# Mutations at the interface of a minibinder and an acyl-CoA thioesterase

Target, an acyl-CoA thioesterase from Pseudomonadota: MNPHVFDQAIALTATADGEYTGATSPAYANMVGPFGGITAATVLNAVMLHPALLGEPLSLTVNFCAAMADGPFTVSAQPVRTNRSTQHWVMAVTQITASGDTETVVTASAVTAARRETWS

Starting minibinder, 93 residues: HEVKRLNIKFDLGPPFVPVEEIVFDPESGRYLHSFYLFVFTRDEKRIEEVKKRVEKRAEEAKKEYPEIEDVKVSFHLAKHFLMTAVTFILRPS

Computed backbone of the complex, before any changes:
């Protein structure tokens, strides 16, 4: 796998804390299988880029609510609960329809934690 | 159209729940049932173990579920995680 292509496919531009813009990647347009995975990885990347991030990802849950159109999208990621060693995150991906309406195409949640070097 | 969900577990450590997606691929005319497995490690030995477990389970599942026509496995390493995509291509119902 060319890691340059994957990093570009999940790239996001911050417009505010926890608000990002991105676009679907033409590099994955003809591949069987990983398009939803690219979207899920992009949503996780939004958490990783957030300035309030505590620790590292522990879990990720993603709901593919509607078909995602090719082109631009917005990702939101918010730390909705911060504990001593964990954070709980909610995320969404939205797109603007042709009529100008905002449509939620993905919802997600994650947990991050202060991690030890060993998994235990 | 109802698409049968594959009940496949990838034993990558507890607790683990893969991200799943079922879509229709108009190019092939097949339903795809994809499992996206996120492993939050940069340890090369752990990554190699995950790859072996995923590939073995994908081959076993192909034999276990006659509705599976084929399987595609890919591994995508990002800065903070390994994402594994396992896509089962389903025979027409």
């Amino acid at each position: 796998m060319n890691p340059h292509v994957f990093d570009q496919a999940i790239a996001l531009t911050a417009t505010a804390d926890g608000e990002y813009t991105g676009a679907t990647s033409p590099a994955y347009a003809n591949m069987v299988g990983p398009f939803g995975g690219i979207t899920a990885a992009t949503v996780l990347n939004a958490v990783m880029l957030h300035p309030a991030l505590l620790g590292e990802p522990l879990s990720l849950t993603v709901n593919f609510c509607a078909a995602m159109a090719d082109g631009p999208f917005t990702v939101s990621a918010q730390p909705v609960r911060t504990n001593r060693s964990t954070q709980h995150w909610v995320m969404a991906v939205t797109q603007i329809t042709a009529s100008g309406d905002t449509e939620t195409v993905v919802t997600a949640s994650a947990v991050t934690a202060a991690r030890r070097e060993t998994w235990s | 159209h109802e698409v049968k969900r594959l009940n496949i577990k990838f034993d990558l450590g507890p607790p683990f729940v893969p991200v799943e997606e079922i879509v229709f691929d108009p190019e092939s005319g097949r339903y795809l049932h994809s499992f996206y497995l996120f492993v939050f490690t940069r340890d090369e030995k752990r990554i190699e173990e995950v790859k072996k477990r995923v590939e073995k389970r994908a081959e076993e599942a192909k034999k276990e579920y006659p509705e599976i026509e084929d399987v595609k496995v890919s591994f995508h390493l990002a800065k903070h995680f390994l994402m594994t995509a396992v896509t089962f291509i389903l025979r027409p119902s």

The target site comprised a helical surface, including F6, P34, G36, G37, A40, A41, L44 and M48, and adjoining strand residues from E56 to F64. The binder faced it with a four-stranded sheet and its loops. All structures were modeled, so every effect on binding described here is a prediction rather than a measurement.

## 1. D25->L and A85->F

For D25->L with A85->F, predicted binding was about steady. Binder position 25 had no stable contact in either form. In strand 4, A85 had touched target P34, and the phenylalanine also reached F6, G37 and I38. However, binder V19 lost target F64 and binder F81 lost target A41, which may have offset the gain. Neither mutation was kept.

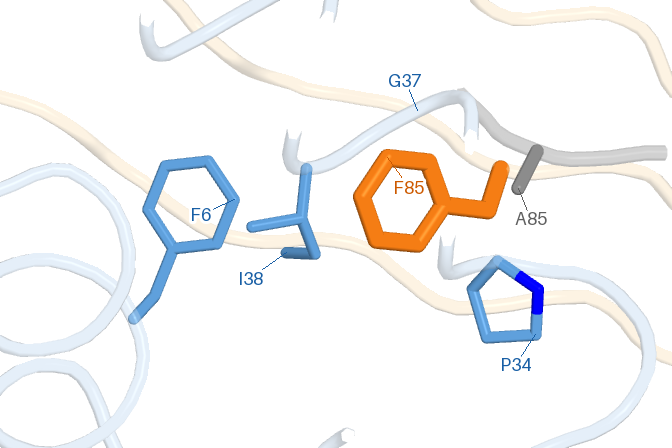
A85->F beside target F6, P34, G37 and I38, with the old side chain gray, the new one orange and target residues blue. Here and below, any dashes link polar atoms that lie close in one sampled model; the text counts only contacts that most of the models share.

## 2. K9->S

K9->S left the modeled affinity essentially unchanged. Neither lysine nor serine made a lasting target contact from this binder loop, so the lost charge probably mattered little. The starting design was retained.

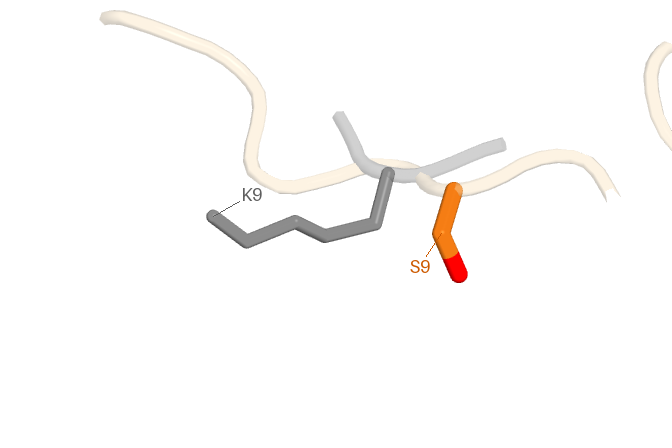
K9->S, with no target residue near enough to be drawn.

## 3. V17->A, V19->A and F38->Q

With V17->A, V19->A and F38->Q, the binder was predicted to fall far short of the best design so far. Position 17 only grazed target L60 before and after. In strand 1, V19 had covered target L60, V62 and F64, whereas alanine reached only V62. In strand 2, F38 had lain against target A40, A41, L44 and L60, whereas glutamine retained only L44. Smaller or more polar side chains probably left this hydrophobic patch poorly covered.

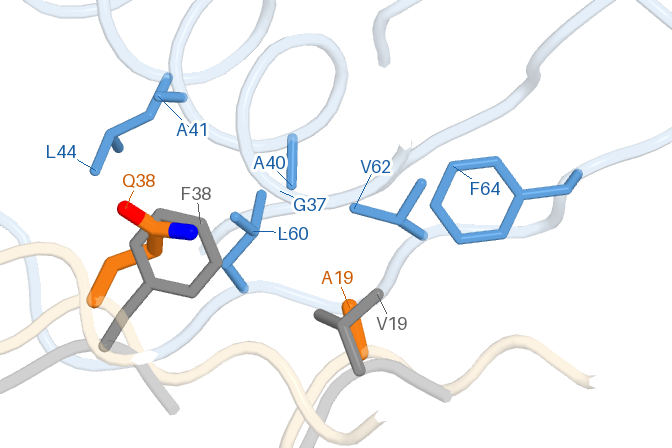
F38->Q and V19->A near target A40, A41, L44, L60, V62 and F64.

## 4. S34->Y and Y36->K

The variant bearing S34->Y and Y36->K did far worse in predicted binding. Binder Y36, in strand 2, had hydrogen-bonded to the backbone of target G33 and rested on P34, G36, G37 and F64. Lysine kept only G37, and although the new Y34 leaned on target G33, the pose shifted. Glycines leave backbone exposed, which plausibly suits a flat ring better than a flexible, charged chain.

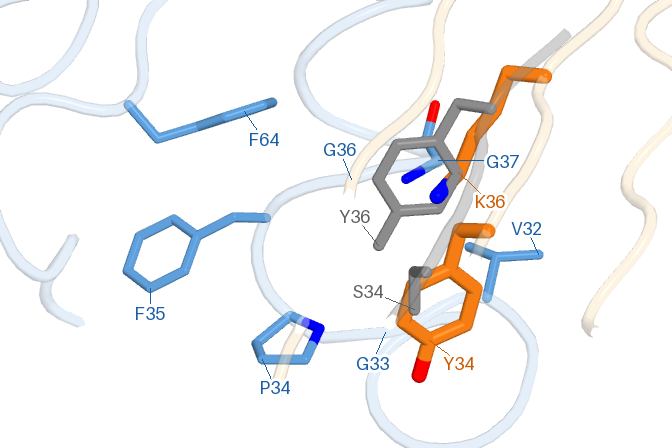
Y36->K and S34->Y near target G33, P34, G36, G37 and F64.

## 5. V19->I, Y36->M and F38->W

For V19->I, Y36->M and F38->W together, expected binding was far lower. The variant could not be placed on the target with confidence, so its contacts were unknown. All three central binder positions stayed hydrophobic, suggesting that shape also mattered, but no single mutation could be blamed.

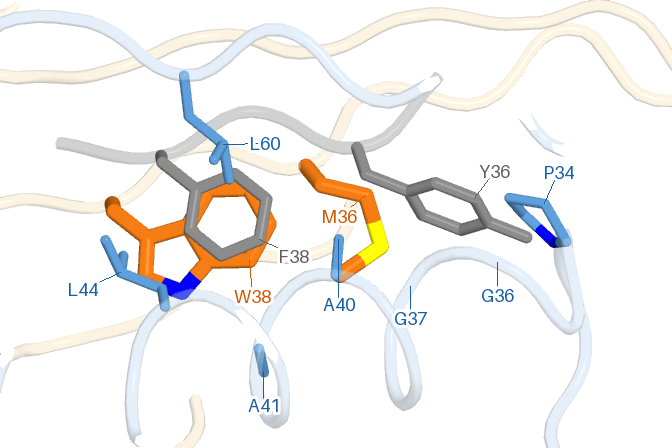
F38->W and Y36->M near target P34, G36, G37, A40, A41, L44 and L60.

## 6. V19->R and H80->L

V19->R with H80->L sharply lowered the computed affinity. Leucine in the binder loop touched target M48, as histidine had. Arginine kept target V62 but gave up L60 and F64, and binder E21 and Y36 also lost F64. A long, charged side chain on this nonpolar strand surface was the likelier cause, although it was not tested alone.

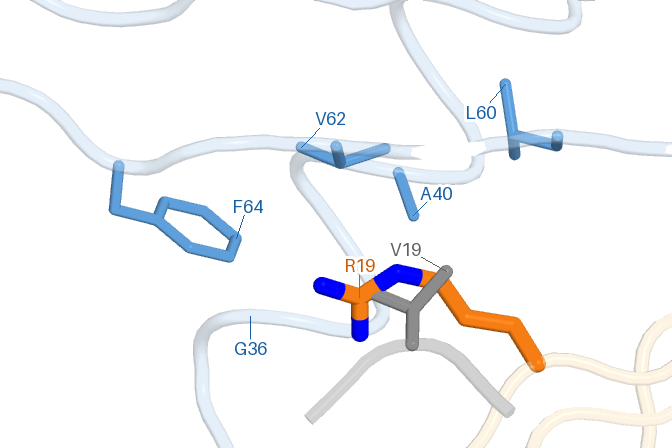
V19->R near target L60, V62 and F64.

## 7. F40->W, A78->L and I89->L

With F40->W, A78->L and I89->L, the binder was predicted to underperform the best design so far. Tryptophan kept the contacts of binder F40 with target L44 and P57, while position 89 lost a marginal one with target V32. Binder L78 extended from target F6 to D7 and I10, but binder F81 lost F6 and binder T87 lost target G33. Added bulk in the loops may have displaced existing packing.

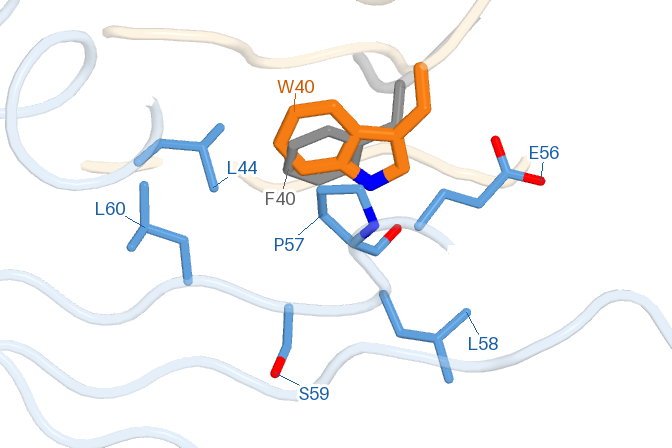
F40->W near target L44 and the E56 to L60 stretch.

## 8. V19->A and E21->D

The variant bearing V19->A and E21->D bound less well in the model. Alanine only brushed target L60, where valine had spanned L60, V62 and F64. Aspartate, one carbon shorter than glutamate, still touched target F64 but lost the hydrogen bond to the backbone of G36. Binder Y36 also left target F64. Either shortening in strand 1 could have contributed.

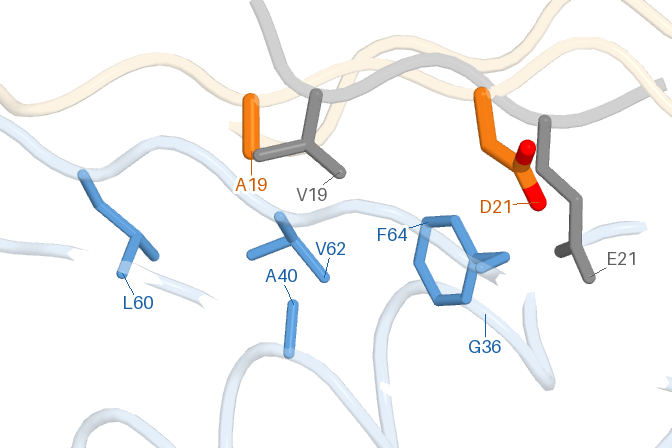
V19->A and E21->D near target G36, L60, V62 and F64.

## 9. E20->P, E21->D and A78->L

For E20->P, E21->D and A78->L, predicted binding was lower. Binder position 20 stayed marginal to target F64, though proline can distort a strand. D21 again lacked the bond to target G36. Binder L78 added target I10 to its F6 contact, and binder F81 again lost F6, suggesting that leucine competed with F81 for space.

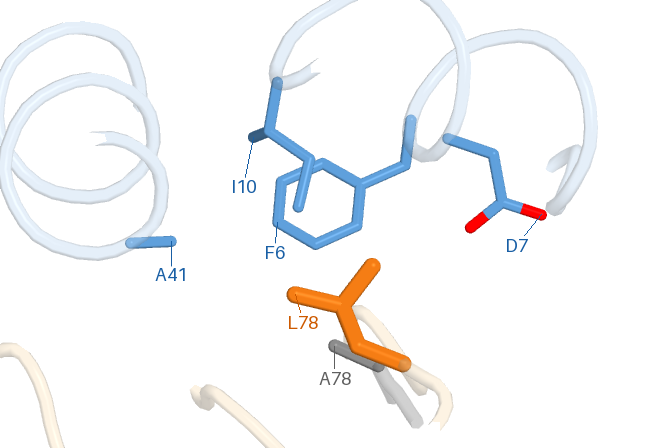
A78->L near target F6, D7 and I10.

## 10. E21->F, F81->Q and M83->F

E21->F, F81->Q and M83->F greatly reduced the expected affinity, and no reliable pose emerged. The mutations removed the glutamate bonded to target G36, made a loop residue polar where it had met target F6, A41 and L44, and put a rigid ring where methionine had fitted against target F6 and G37. Their effects could not be separated.

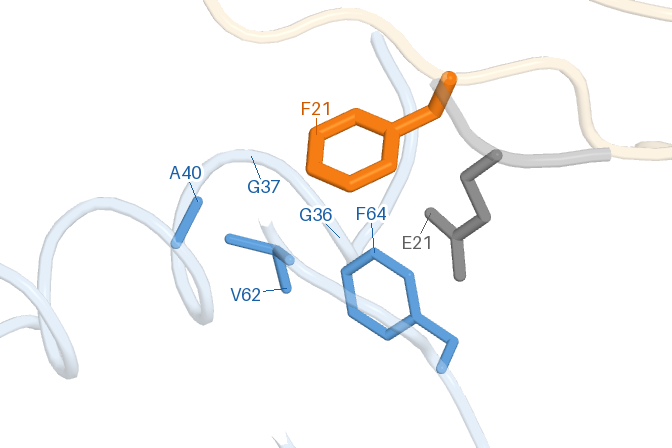
E21->F near target G36, V62 and F64.

## 11. A78->G

With A78->G, the binder was predicted to outperform the best design so far, and the mutation was carried forward. Alanine had rested on target F6, while glycine only skimmed F6 and D7. Elsewhere, binder V17 gained target P57, L58 and S59, and binder Y36 lost target F64. A smaller, more flexible loop residue may have let the sheet settle differently, consistent with the poorer leucine variants.

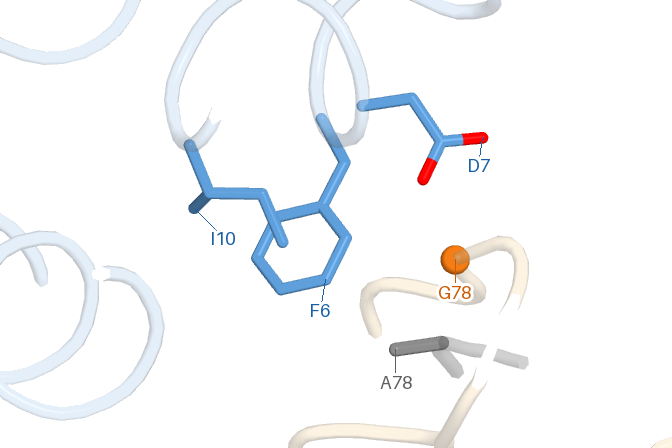
A78->G near target F6, D7 and I10.

## 12. H76->G and M83->Q

The variant bearing H76->G and M83->Q roughly matched the best design so far in modeled binding and was not kept. In strand 3, glycine gave up the packing of H76 on target F6 and Y28 and its hydrogen bond to Y28. Binder Q83 kept target F6, added V32 and bonded to the backbone of G37. The hydrogen bond of binder Y36 moved from target G33 to G37. Gains and losses may have balanced.

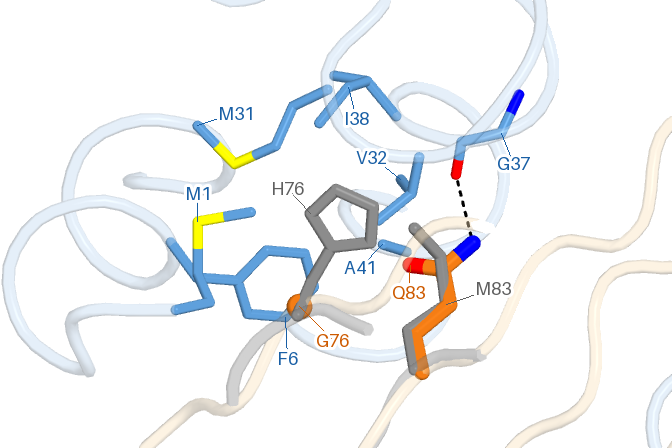
M83->Q and H76->G near target M1, F6, V32 and G37.

## 13. N7->G and H80->K

For N7->G with H80->K, predicted binding was higher, and both were carried forward. Binder position 7 had no stable contact before or after. Lysine lay against target M48 as histidine had, while binder K79 gained packing on target D7 and binder F38 lost target L60. Lysine can offer methionine a nonpolar stem while leaving its charge exposed, but the contacts did not clearly explain the gain.

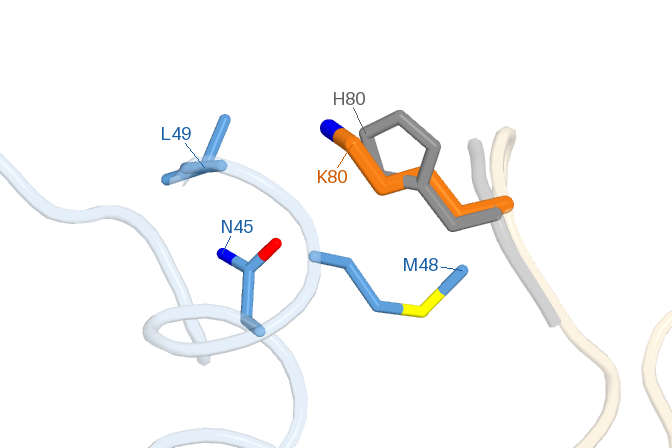
H80->K near target N45, M48 and L49.

## 14. Y36->P and K79->P

Y36->P with K79->P cut the computed affinity severely. Binder P36 touched target P34 and G37 but lost the tyrosine's contact with G36 and its bond to G33. Binder P79 lost the packing and backbone hydrogen bond that lysine had made with target D7. Proline has no backbone NH to donate and fits strands poorly, so either mutation could have been costly.

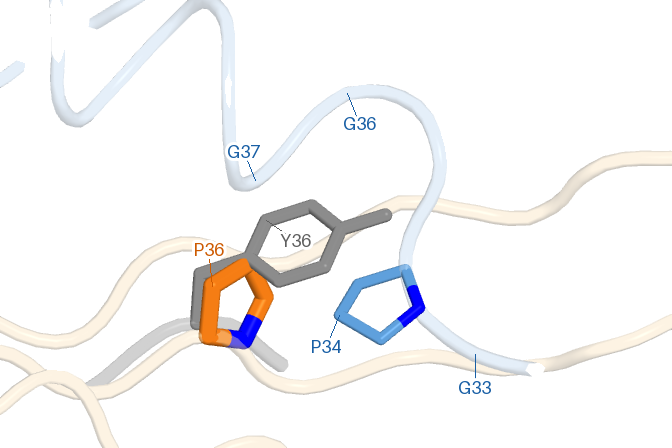
Y36->P near target G33, P34, G36 and G37.

## 15. E2->S, P18->S and A85->V

With E2->S, P18->S and A85->V, the binder was predicted to surpass the best design so far, and all three were kept. Binder position 2 had no stable contact, and position 18 stayed marginal to target L60. A85 had by then only grazed target P34, whereas valine packed against G33 and P34. Binder P15, F38 and M83 gained target E56, L60 and I38, respectively. Valine may have filled a small gap, though removing a proline from strand 1 could also have helped.

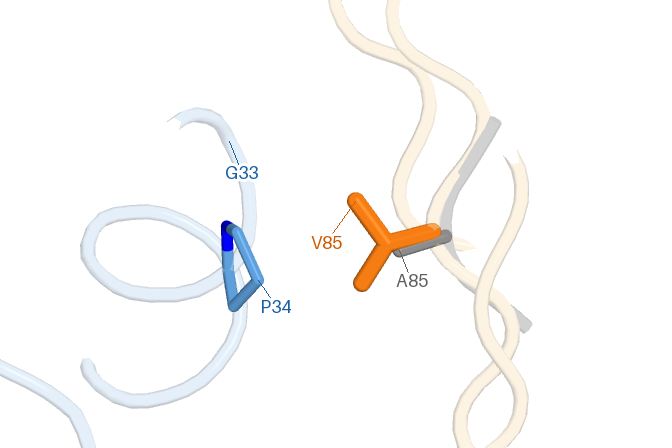
A85->V beside target G33 and P34.

## 16. E21->D and F81->L

The variant bearing E21->D and F81->L was expected to bind about as well as the best design so far and was not kept. Binder E21 no longer bonded to target G36, and aspartate preserved its F64 contact. Binder F81 had spanned target F6, I10, A41, L44 and M48, while leucine retained only F6. The contacts did not explain why this loss cost so little.

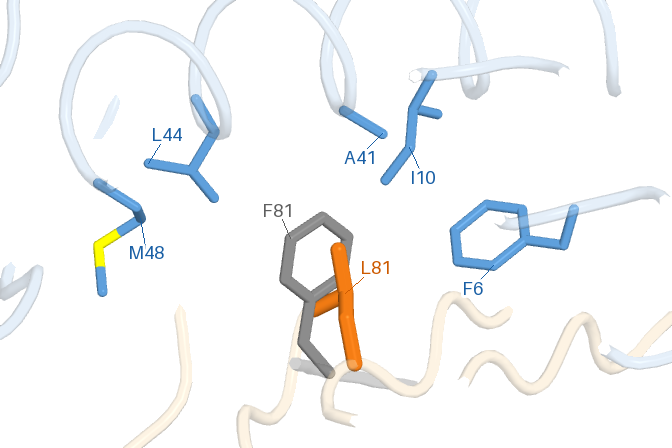
F81->L near target F6, I10, A41, L44 and M48.

## 17. F16->Q, V19->I and F40->Y

For F16->Q, V19->I and F40->Y, predicted binding was far lower. Binder position 16 still only brushed target L58, and tyrosine preserved the contacts of F40 with target L44, M48 and P57. Isoleucine kept target L60 and V62 but lost F64. Binder F38, K80 and F81 lost target L60, M48 and L44, respectively. Slightly larger side chains may have disturbed a close fit, though none was isolated.

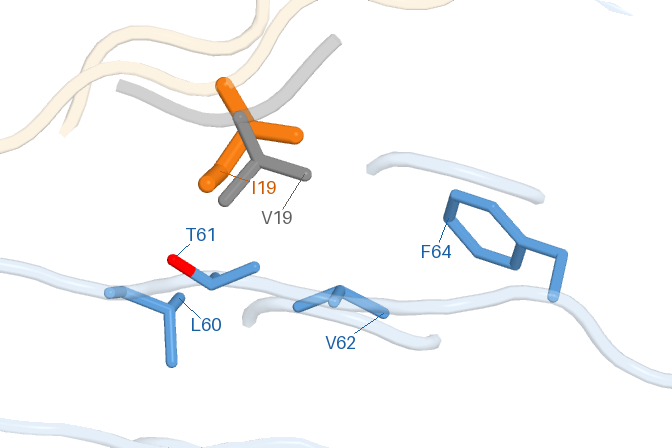
V19->I near target L60, V62 and F64.

## Final design

The best design overall was variant 15, which carried E2->S, N7->G, P18->S, A78->G, H80->K and A85->V. It was predicted to bind far better than the starting design, with a confidently modeled interface in which binder K80 also hydrogen-bonded to target N45.

Final sequence: HSVKRLGIKFDLGPPFVSVEEIVFDPESGRYLHSFYLFVFTRDEKRIEEVKKRVEKRAEEAKKEYPEIEDVKVSFHLGKKFLMTVVTFILRPS

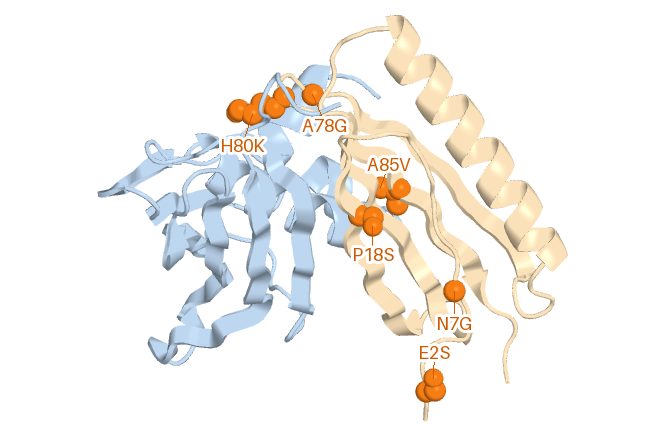
The final complex, with the target pale blue, the binder pale orange and side chains that differ from the start as orange spheres.

## What the predictions favored

The predictions favored a closely fitted, largely nonpolar binder face: V19 on target L60, V62 and F64; F38 on target A40, A41, L44 and L60; F40 near target L44 and P57; and Y36 lying over target G36 and G37 while bonding to G33. Every variant that altered one of these binder residues did worse, although always alongside other mutations.

Around this core, the models preferred glycine at binder position 78, near target F6, the only improvement traced to a single mutation. Lysine at 80, beside target N45 and M48, and valine at 85, against target G33 and P34, each belonged to an improved combination. Binder positions 76, 81 and 83 tolerated some substitutions despite their contacts.

The predictions argued against charged or resized side chains in the core, leucine at binder position 78, and prolines where the binder donated hydrogen bonds. Extra contacts from a larger residue did not by themselves improve predicted binding.